Mutations in a nanobody against a Moraxella EexN family lipoprotein

The starting design is a nanobody (VHH) modelled against a largely helical surface of an EexN family lipoprotein from Moraxella. All structures and binding effects here are computed, and none comes from an experiment.

Target sequence: MKLINMILIGAAITAVTGCQYQPRSSEYYRANLEQAQKDEQKCQQMRASGKEPNAVLAKNCRIAHDILLRRANAGVAAAIKNS

Starting nanobody: EVQLVESGGGLVQAGGSLRLFCAASGFTVSDYLMAWLRQAPGKRREWVADIFPNGNILYADSVKDRFTISRDNAKNTVSLQMNSLKPEDTAIYFCARIDLDKGYNLLNFKVTKIYWGQGTQVTVSS

In silico complex, binder last:
């Protein structure tokens, strides 16, 4: 059972990719910050390799990026205010 | 020694434009989170715009679509193009370098230090 994950991942996933991405909302990414980071990094990696993410993933990445950046910048803005 | 010198401020009528410049020395601007801050009379200093080492940019809602931050790595400068200026934009504008404790991972960082210059006055008349 546990070995199935290591053996099957490499063979099955590559055959059916291309329609895996579901639309995600701002509310989803606010509740799932690590997934926001993962999705945003995926778009960065694709673009660095010369590939454009499809429309669904590209939109998800813009939303995820905005959520992450605004969260980080709230801390920056607070530090500036208290300085 | 870290130094930041702002310039380009002045008096402009509402609806006008100004471009601010920040000359940095003692460090490379593309290696750090660089920001424009402002302080209006009687108010606390506030964040206006920033640019991260990887080129990501964010604006305060009050200036979004009117202001553009940019950097020129060859000249080691950061700029702020300000269009459609309003009297509410009247302030001393500061260029800042913002240091973080864990690099620029957006999820897990804290500000450890802020360097800023002497500022440049922008006055927008009605």
């Amino acid at each position: 059972m546990k070995l199935i994950n290591m053996i099957l991942i490499g063979a099955a996933i590559t055959a059916v990719t291309g329609c895996q991405y579901q639309p995600r909302s701002s509310e989803y990414y606010r509740a799932n910050l690590e997934q926001a980071q993962k999705d945003e990094q995926k778009c960065q990696q694709m673009r660095a390799s010369g590939k454009e993410p499809n429309a669904v993933l590209a939109k998800n990445c813009r939303i995820a990026h905005d959520i992450l950046l605004r969260r980080a910048n709230a801390g920056v803005a607070a530090a500036i205010k208290n300085s | 020694e870290v130094q930041l010198v702002e310039s380009g401020g002045g008096l402009v009528q509402a609806g006008g434009s100004l471009r601010l410049f920040c000359a940095a020395s003692g460090f490379t601007v593309s290696d750090y989170l660089m920001a424009w801050l402002r302080q209006a009379p009687g108010k606390r200093r506030e964040w206006v715009a920033d640019i991260f080492p990887n080129g990501n940019i964010l604006y305060a809602d009050s200036v979004k679509d009117r202001f553009t931050i940019s950097r020129d790595n060859a000249k080691n400068t950061v700029s702020l193009q300000m269009n459609s200026l309003k009297p509410e934009d009247t302030a001393i504008y500061f260029c800042a370098r913002i240091d973080l404790d864990k690099g620029y991972n957006l999820l897990n960082f804290k500000v450890t230090k802020i360097y800023w210059g002497q500022g440049t006055q922008v006055t927008v008349s009605s």

Residues are numbered sequentially along each chain, without an antibody numbering scheme. The nanobody's CDR2 loop lies against the target's His65, Leu69 and Asn73. Its CDR3 loop meets the target from Leu68 to Ile80 and also reaches target Leu33, Glu34 and Gln37. The framework takes part too, with binder Leu37, Arg45 and Trp47 gathered around target Ile80.

1. What happens on mutating binder valine 111 to methionine, where CDR3 rests on target Val76 and Ala79? Computed binding goes down, and the starting design stays. The mutant has no reliable modelled pose, so its contacts are unknown, but methionine may be too long for this spot.

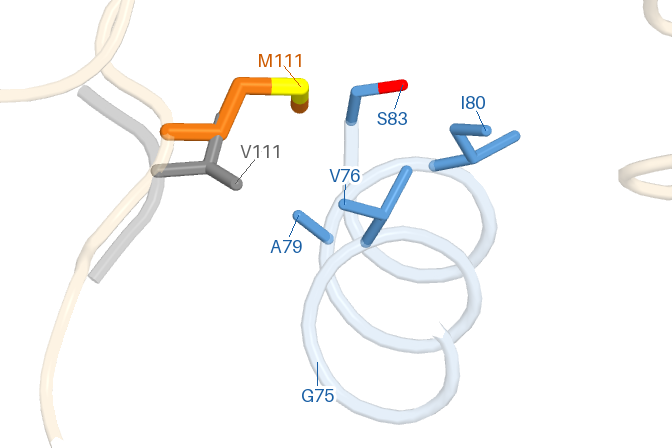
Valine 111 to methionine near target Val76, Ala79 and Ile80, with the old side chain gray, the new one orange and target residues blue. The close-ups each come from a single predicted structure, whose polar contacts are dashed; some don't hold up in repeat predictions, and the text doesn't count them.

2. Binder Pro53, in CDR2, has no lasting contact with the target, so what comes of changing proline 53 to arginine? The mutation is predicted to boost binding and is carried forward. Arg53 makes no consistent contact either, which leaves the gain unexplained by contacts. Removing proline's backbone constraint may let the loop settle more favorably.

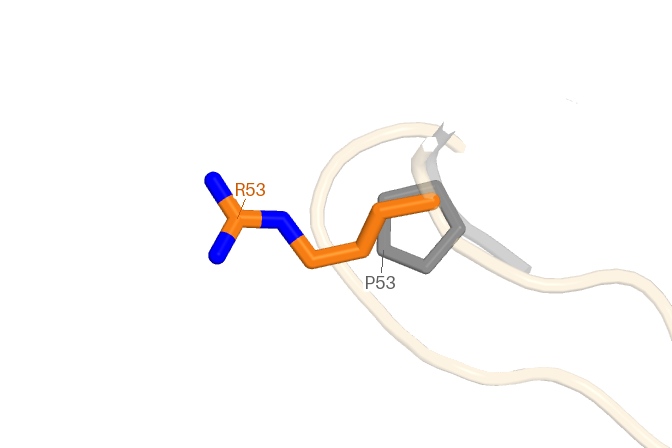
Proline 53 to arginine, with the old binder laid onto the new pose and no target residue near enough to draw.

3. In the best design so far, CDR2's Asp50 only grazes target Asn73 and Val76. How does aspartate 50 to alanine fare? Predicted binding falls, so Asp50 stays. The mutant cannot be placed on the target with confidence. Aspartate's polar group may help organize the binder's own surface in a way a methyl group cannot.

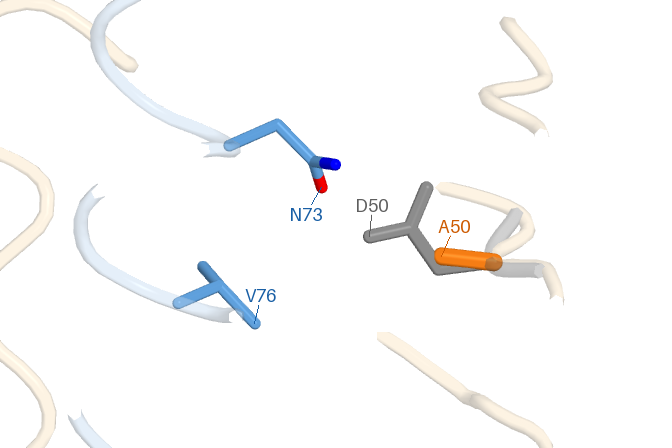
Aspartate 50 to alanine, with the mutant laid onto the earlier pose beside target Asn73 and Val76.

4. CDR2's Phe52 lies against target Leu69. What is the effect of phenylalanine 52 to tryptophan? Computed binding goes up, and Trp52 joins Arg53 in the best design so far. The new ring keeps the Leu69 contact, extends to target Asn73 and Val76, and hydrogen-bonds to Asn73. Tryptophan probably suits this mixed patch because it combines a broad nonpolar face with a hydrogen-bond donor.

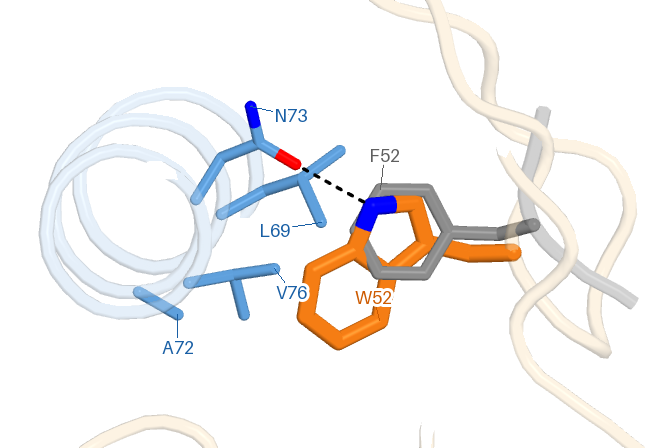
Phenylalanine 52 to tryptophan, with target Leu69, Ala72, Asn73 and Val76.

5. Nearby in CDR2, Leu58 touches target Leu69, Arg70 and Asn73. What does leucine 58 to threonine do? It is predicted to diminish binding greatly and is dropped. Thr58 still meets Leu69 and hydrogen-bonds to Asn73, but no longer reaches Arg70. Binder Asn56 gains contact with target His65, while binder Trp52 loses both its packing and its hydrogen bond with Asn73. The new hydroxyl may compete with Trp52 for that partner.

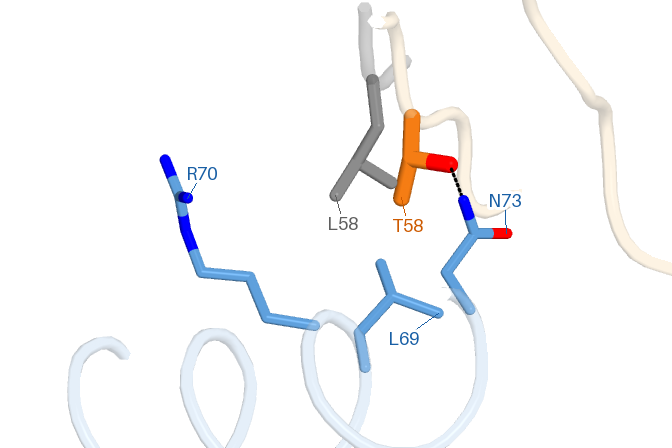
Leucine 58 to threonine, with target Leu69, Arg70 and Asn73.

6. With binder Asp50 now just brushing target Asn73, what follows from aspartate 50 to glutamine? Computed binding drops sharply, and aspartate is retained. Gln50 hydrogen-bonds to Asn73, and binder Asn56 meets target His65. However, binder Trp52 loses its packing and bond with Asn73, and binder Leu58 leaves target Arg70. As with Thr58, a new bond to Asn73 seems to displace a more useful arrangement.

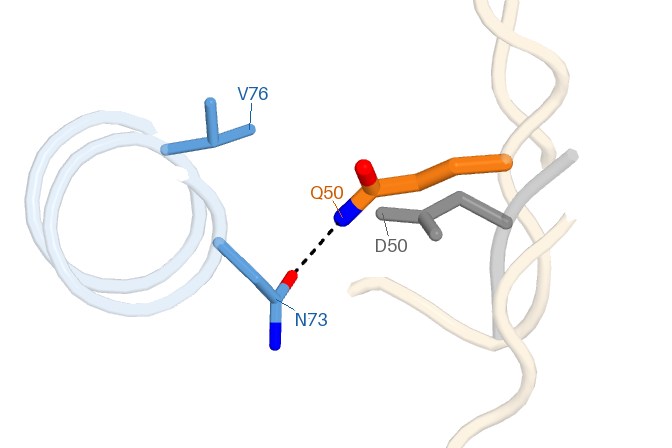
Aspartate 50 to glutamine, with target Asn73 and Val76.

7. Starting from that same light touch on target Asn73, how does the binder respond to aspartate 50 to proline? Predicted binding is far weaker, and the mutant is set aside. Pro50 also skims Asn73, while binder Leu106 loses contact with target Leu69. These changes hardly explain so large a loss; proline, which lacks a backbone NH, may disturb the strand supporting CDR2.

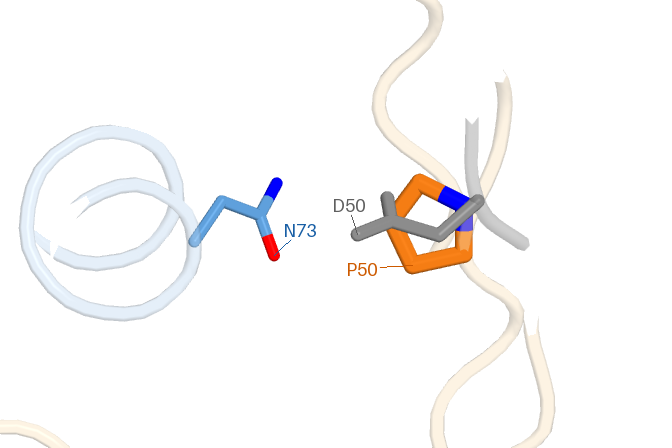
Aspartate 50 to proline, beside target Asn73.

8. At the base of CDR3, Ile98 sits against target Val76 and Ile80. What results from isoleucine 98 to arginine? Computed binding goes down steeply, so Ile98 remains. No dependable pose emerges for the mutant. A long, charged side chain is probably costly to bury against this nonpolar patch.

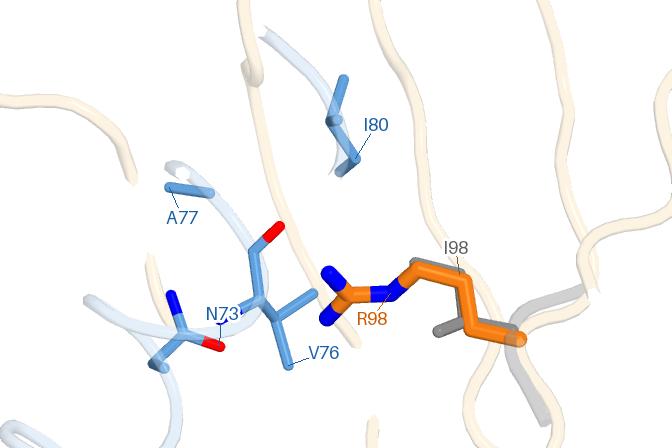
Isoleucine 98 to arginine, with the mutant laid onto the earlier pose near target Asn73, Val76, Ala77 and Ile80.

9. What about isoleucine 98 to valine, at the same binder position facing target Val76 and Ile80? Computed binding is essentially unchanged, and the best design so far keeps isoleucine. Val98 holds on to Val76 but falls short of Ile80. The shorter side chain may be tolerated because it is still nonpolar and other binder residues cover Ile80.

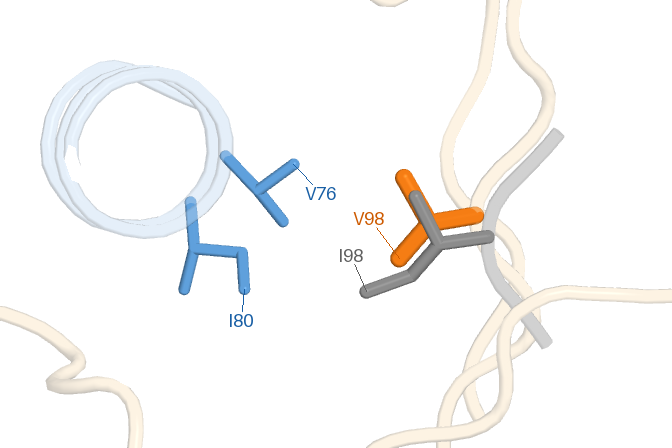
Isoleucine 98 to valine, with target Val76 and Ile80.

10. How does leucine 58 to arginine affect the binder where it meets target Leu69, Arg70 and Asn73? A large loss of binding is predicted, and leucine stays. The mutant's placement is too uncertain to read contacts from. Plausibly, it gives up nonpolar packing while bringing a positive charge close to that of Arg70.

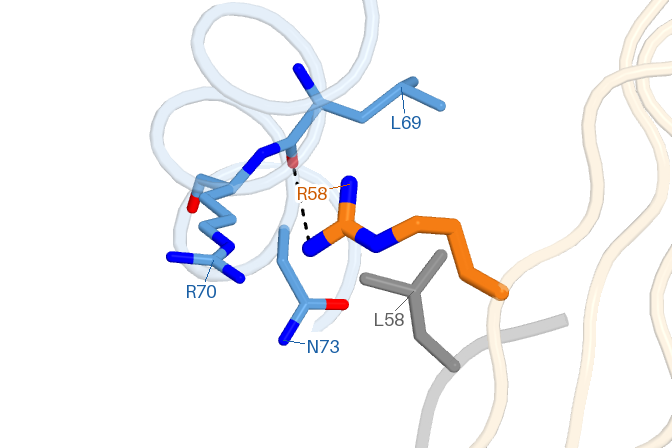
Leucine 58 to arginine, with target Leu69, Arg70 and Asn73.

11. Given binder Leu58's contacts with target Leu69, Arg70 and Asn73, what should be expected of leucine 58 to tryptophan? Computed binding falls a long way, and the mutation is not kept. Trp58 touches the same residues, so the contacts do not explain the result. The bulky ring may fit them less comfortably than leucine does.

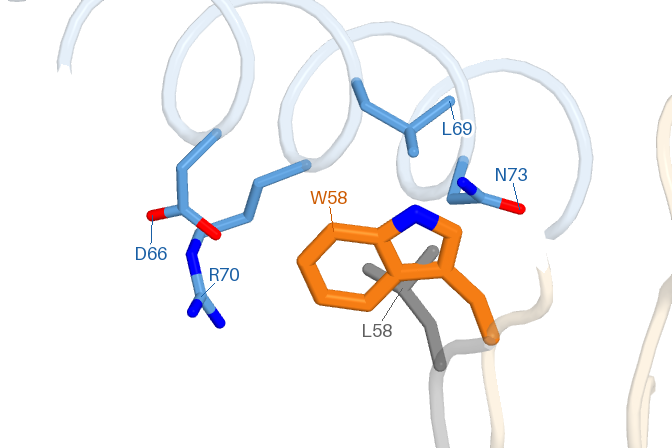
Leucine 58 to tryptophan, with target Asp66, Leu69, Arg70 and Asn73.

12. And what of binder leucine 58 to valine, against that same patch of target Leu69, Arg70 and Asn73? This is predicted to diminish binding, so Leu58 is retained. Val58 meets Leu69 and Asn73 but misses Arg70. The penalty is milder than with the similarly sized threonine, suggesting that both nonpolar character and leucine's reach matter here.

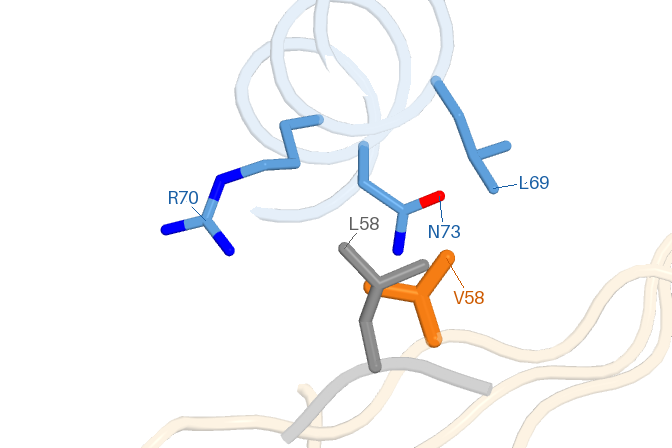
Leucine 58 to valine, with target Leu69, Arg70 and Asn73.

13. In CDR3, Phe109 leans on target Ala72 and Val76. Where does phenylalanine 109 to alanine lead? Computed binding goes up, and Ala109 is carried forward with Trp52 and Arg53. Alanine has no persistent target contact, and binder Leu107 loses contact with target Leu68, so the contacts offer no reason for the gain. One possibility is that the phenyl ring crowded binder Trp52, which works on the same patch.

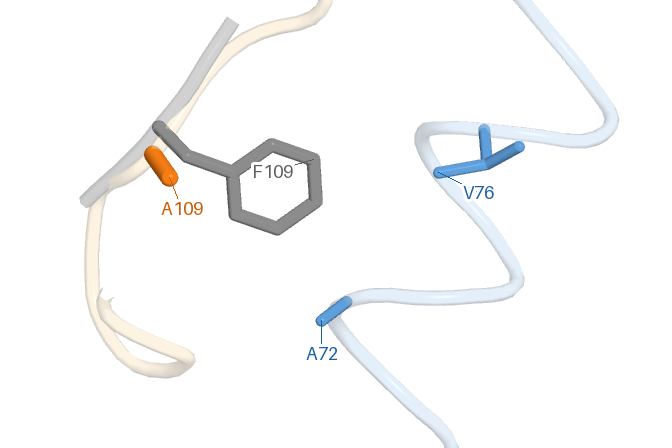
Phenylalanine 109 to alanine, with target Ala72 and Val76.

14. Binder Val111 still rests on target Val76 and Ala79. What does valine 111 to isoleucine bring? Predicted binding declines, and valine stays. Ile111 keeps those partners, but binder Ile98 and Ile114 lose target Ile80, and binder Trp116 loses target Ser83. Together with the methionine mutant, this suggests that extra bulk here pushes neighboring residues off the target.

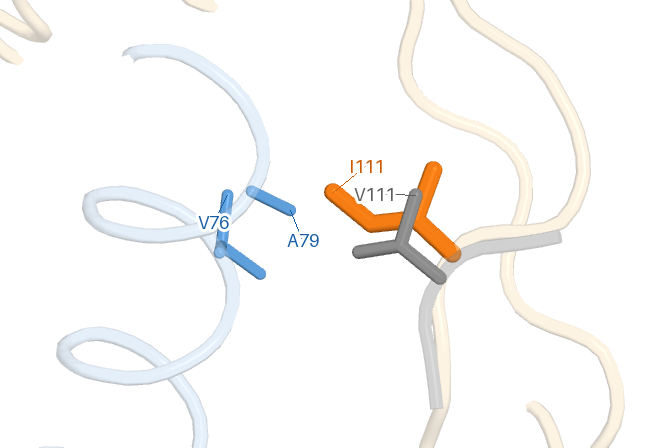
Valine 111 to isoleucine, with target Val76 and Ala79.

15. CDR3's Leu106 nestles among target Leu68, Leu69 and Ala72. How does leucine 106 to glycine turn out? Computed binding goes down, and the mutation is discarded. Gly106 makes no stable target contact. Binder Asn108 gains a hydrogen bond to target Arg71, but binder Asn105 loses its bond to target Gln37, and binder Trp116 leaves target Ser83. Lost packing and a floppier loop probably outweigh the new bond.

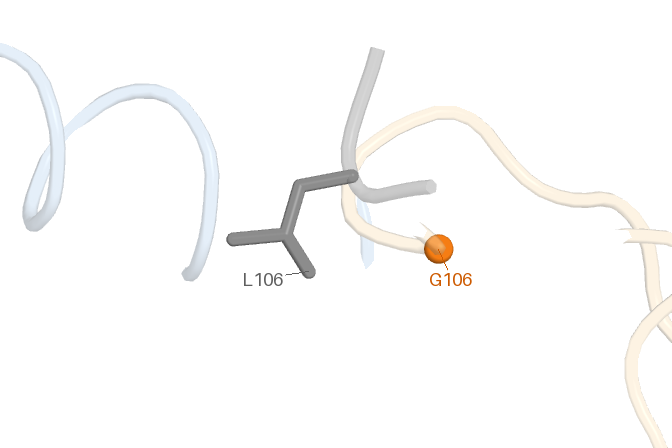
Leucine 106 to glycine, with the old binder laid onto the new pose and no target residue near enough to draw.

16. What happens with binder leucine 106 to histidine, at the same site on target Leu68, Leu69 and Ala72? Predicted binding holds about level, and the best design so far keeps leucine. His106 only brushes target Gln37 and Arg71, and binder Asn105 loses its bond to Gln37. Meanwhile, binder Tyr104 settles against target Glu40 and hydrogen-bonds to it and to target His65, which may make up for the lost packing.

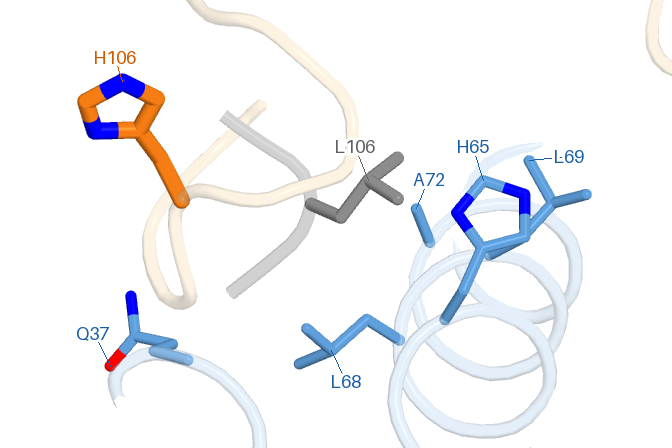
Leucine 106 to histidine, with target Gln37, His65, Leu68, Leu69 and Ala72.

17. Binder Trp52 now covers target Leu69, Ala72, Asn73 and Val76 and hydrogen-bonds to Asn73. What is the effect of tryptophan 52 to methionine? It is predicted to diminish binding severely, so tryptophan stays. The mutant yields no trustworthy pose. Although nonpolar, methionine lacks both the flat ring and the side-chain donor that this patch appears to favor.

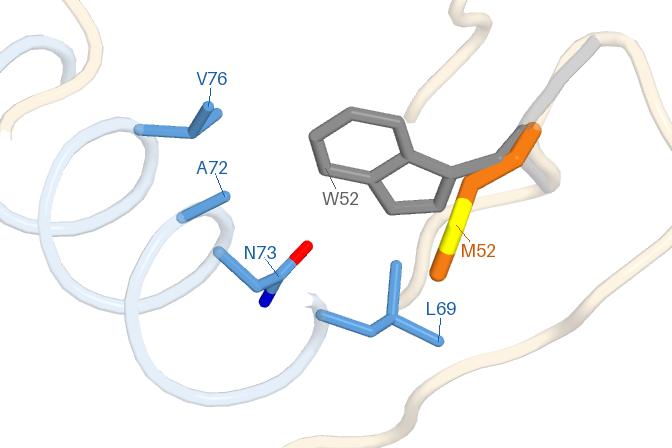
Tryptophan 52 to methionine, with the mutant laid onto the earlier pose near target Leu69, Ala72, Asn73 and Val76.

The best design overall combines phenylalanine 52 to tryptophan, proline 53 to arginine and phenylalanine 109 to alanine. Its computed binding is far better than that of the starting design, and its interface is predicted with confidence.

Final nanobody: EVQLVESGGGLVQAGGSLRLFCAASGFTVSDYLMAWLRQAPGKRREWVADIWRNGNILYADSVKDRFTISRDNAKNTVSLQMNSLKPEDTAIYFCARIDLDKGYNLLNAKVTKIYWGQGTQVTVSS

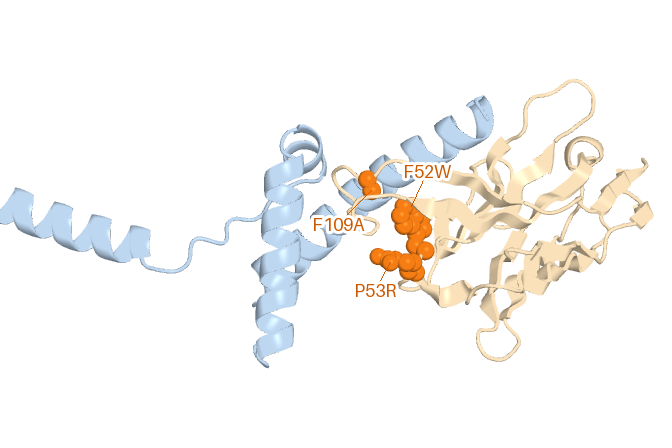
The whole final complex, with the target pale blue, the binder pale orange and the side chains that differ from the start as orange spheres.

Against this target, the predictions favor a mostly nonpolar binder surface along the helical stretch from target Leu68 to Ile80. In CDR2, they prefer tryptophan at position 52, spanning target Leu69 to Val76 and bonding to Asn73, alongside a medium-sized nonpolar leucine at 58. Aspartate is preferred at binder position 50 despite its scant contact. Arginine at 53 and a small alanine at 109 are also favored, apparently through indirect effects.

In CDR3, the predictions favor isoleucine or valine at 98 and a compact valine at 111, both facing target Val76. Binder Leu106 covers target Leu68, Leu69 and Ala72, although histidine does about as well with a different set of contacts. Binder Asn105 and Leu107 on target Gln37, and binder Leu37, Trp47 and Ile114 around target Ile80, also belong to the modelled interface, but no mutant tests their importance.

The predictions argue against arginine at binder positions 58 and 98, added bulk at 58 or 111, a shorter side chain at 58, methionine at 52, alanine or proline at 50, and glycine at 106. They also disfavor new hydrogen bonds to target Asn73 from position 50 or 58 when these come at the expense of binder Trp52.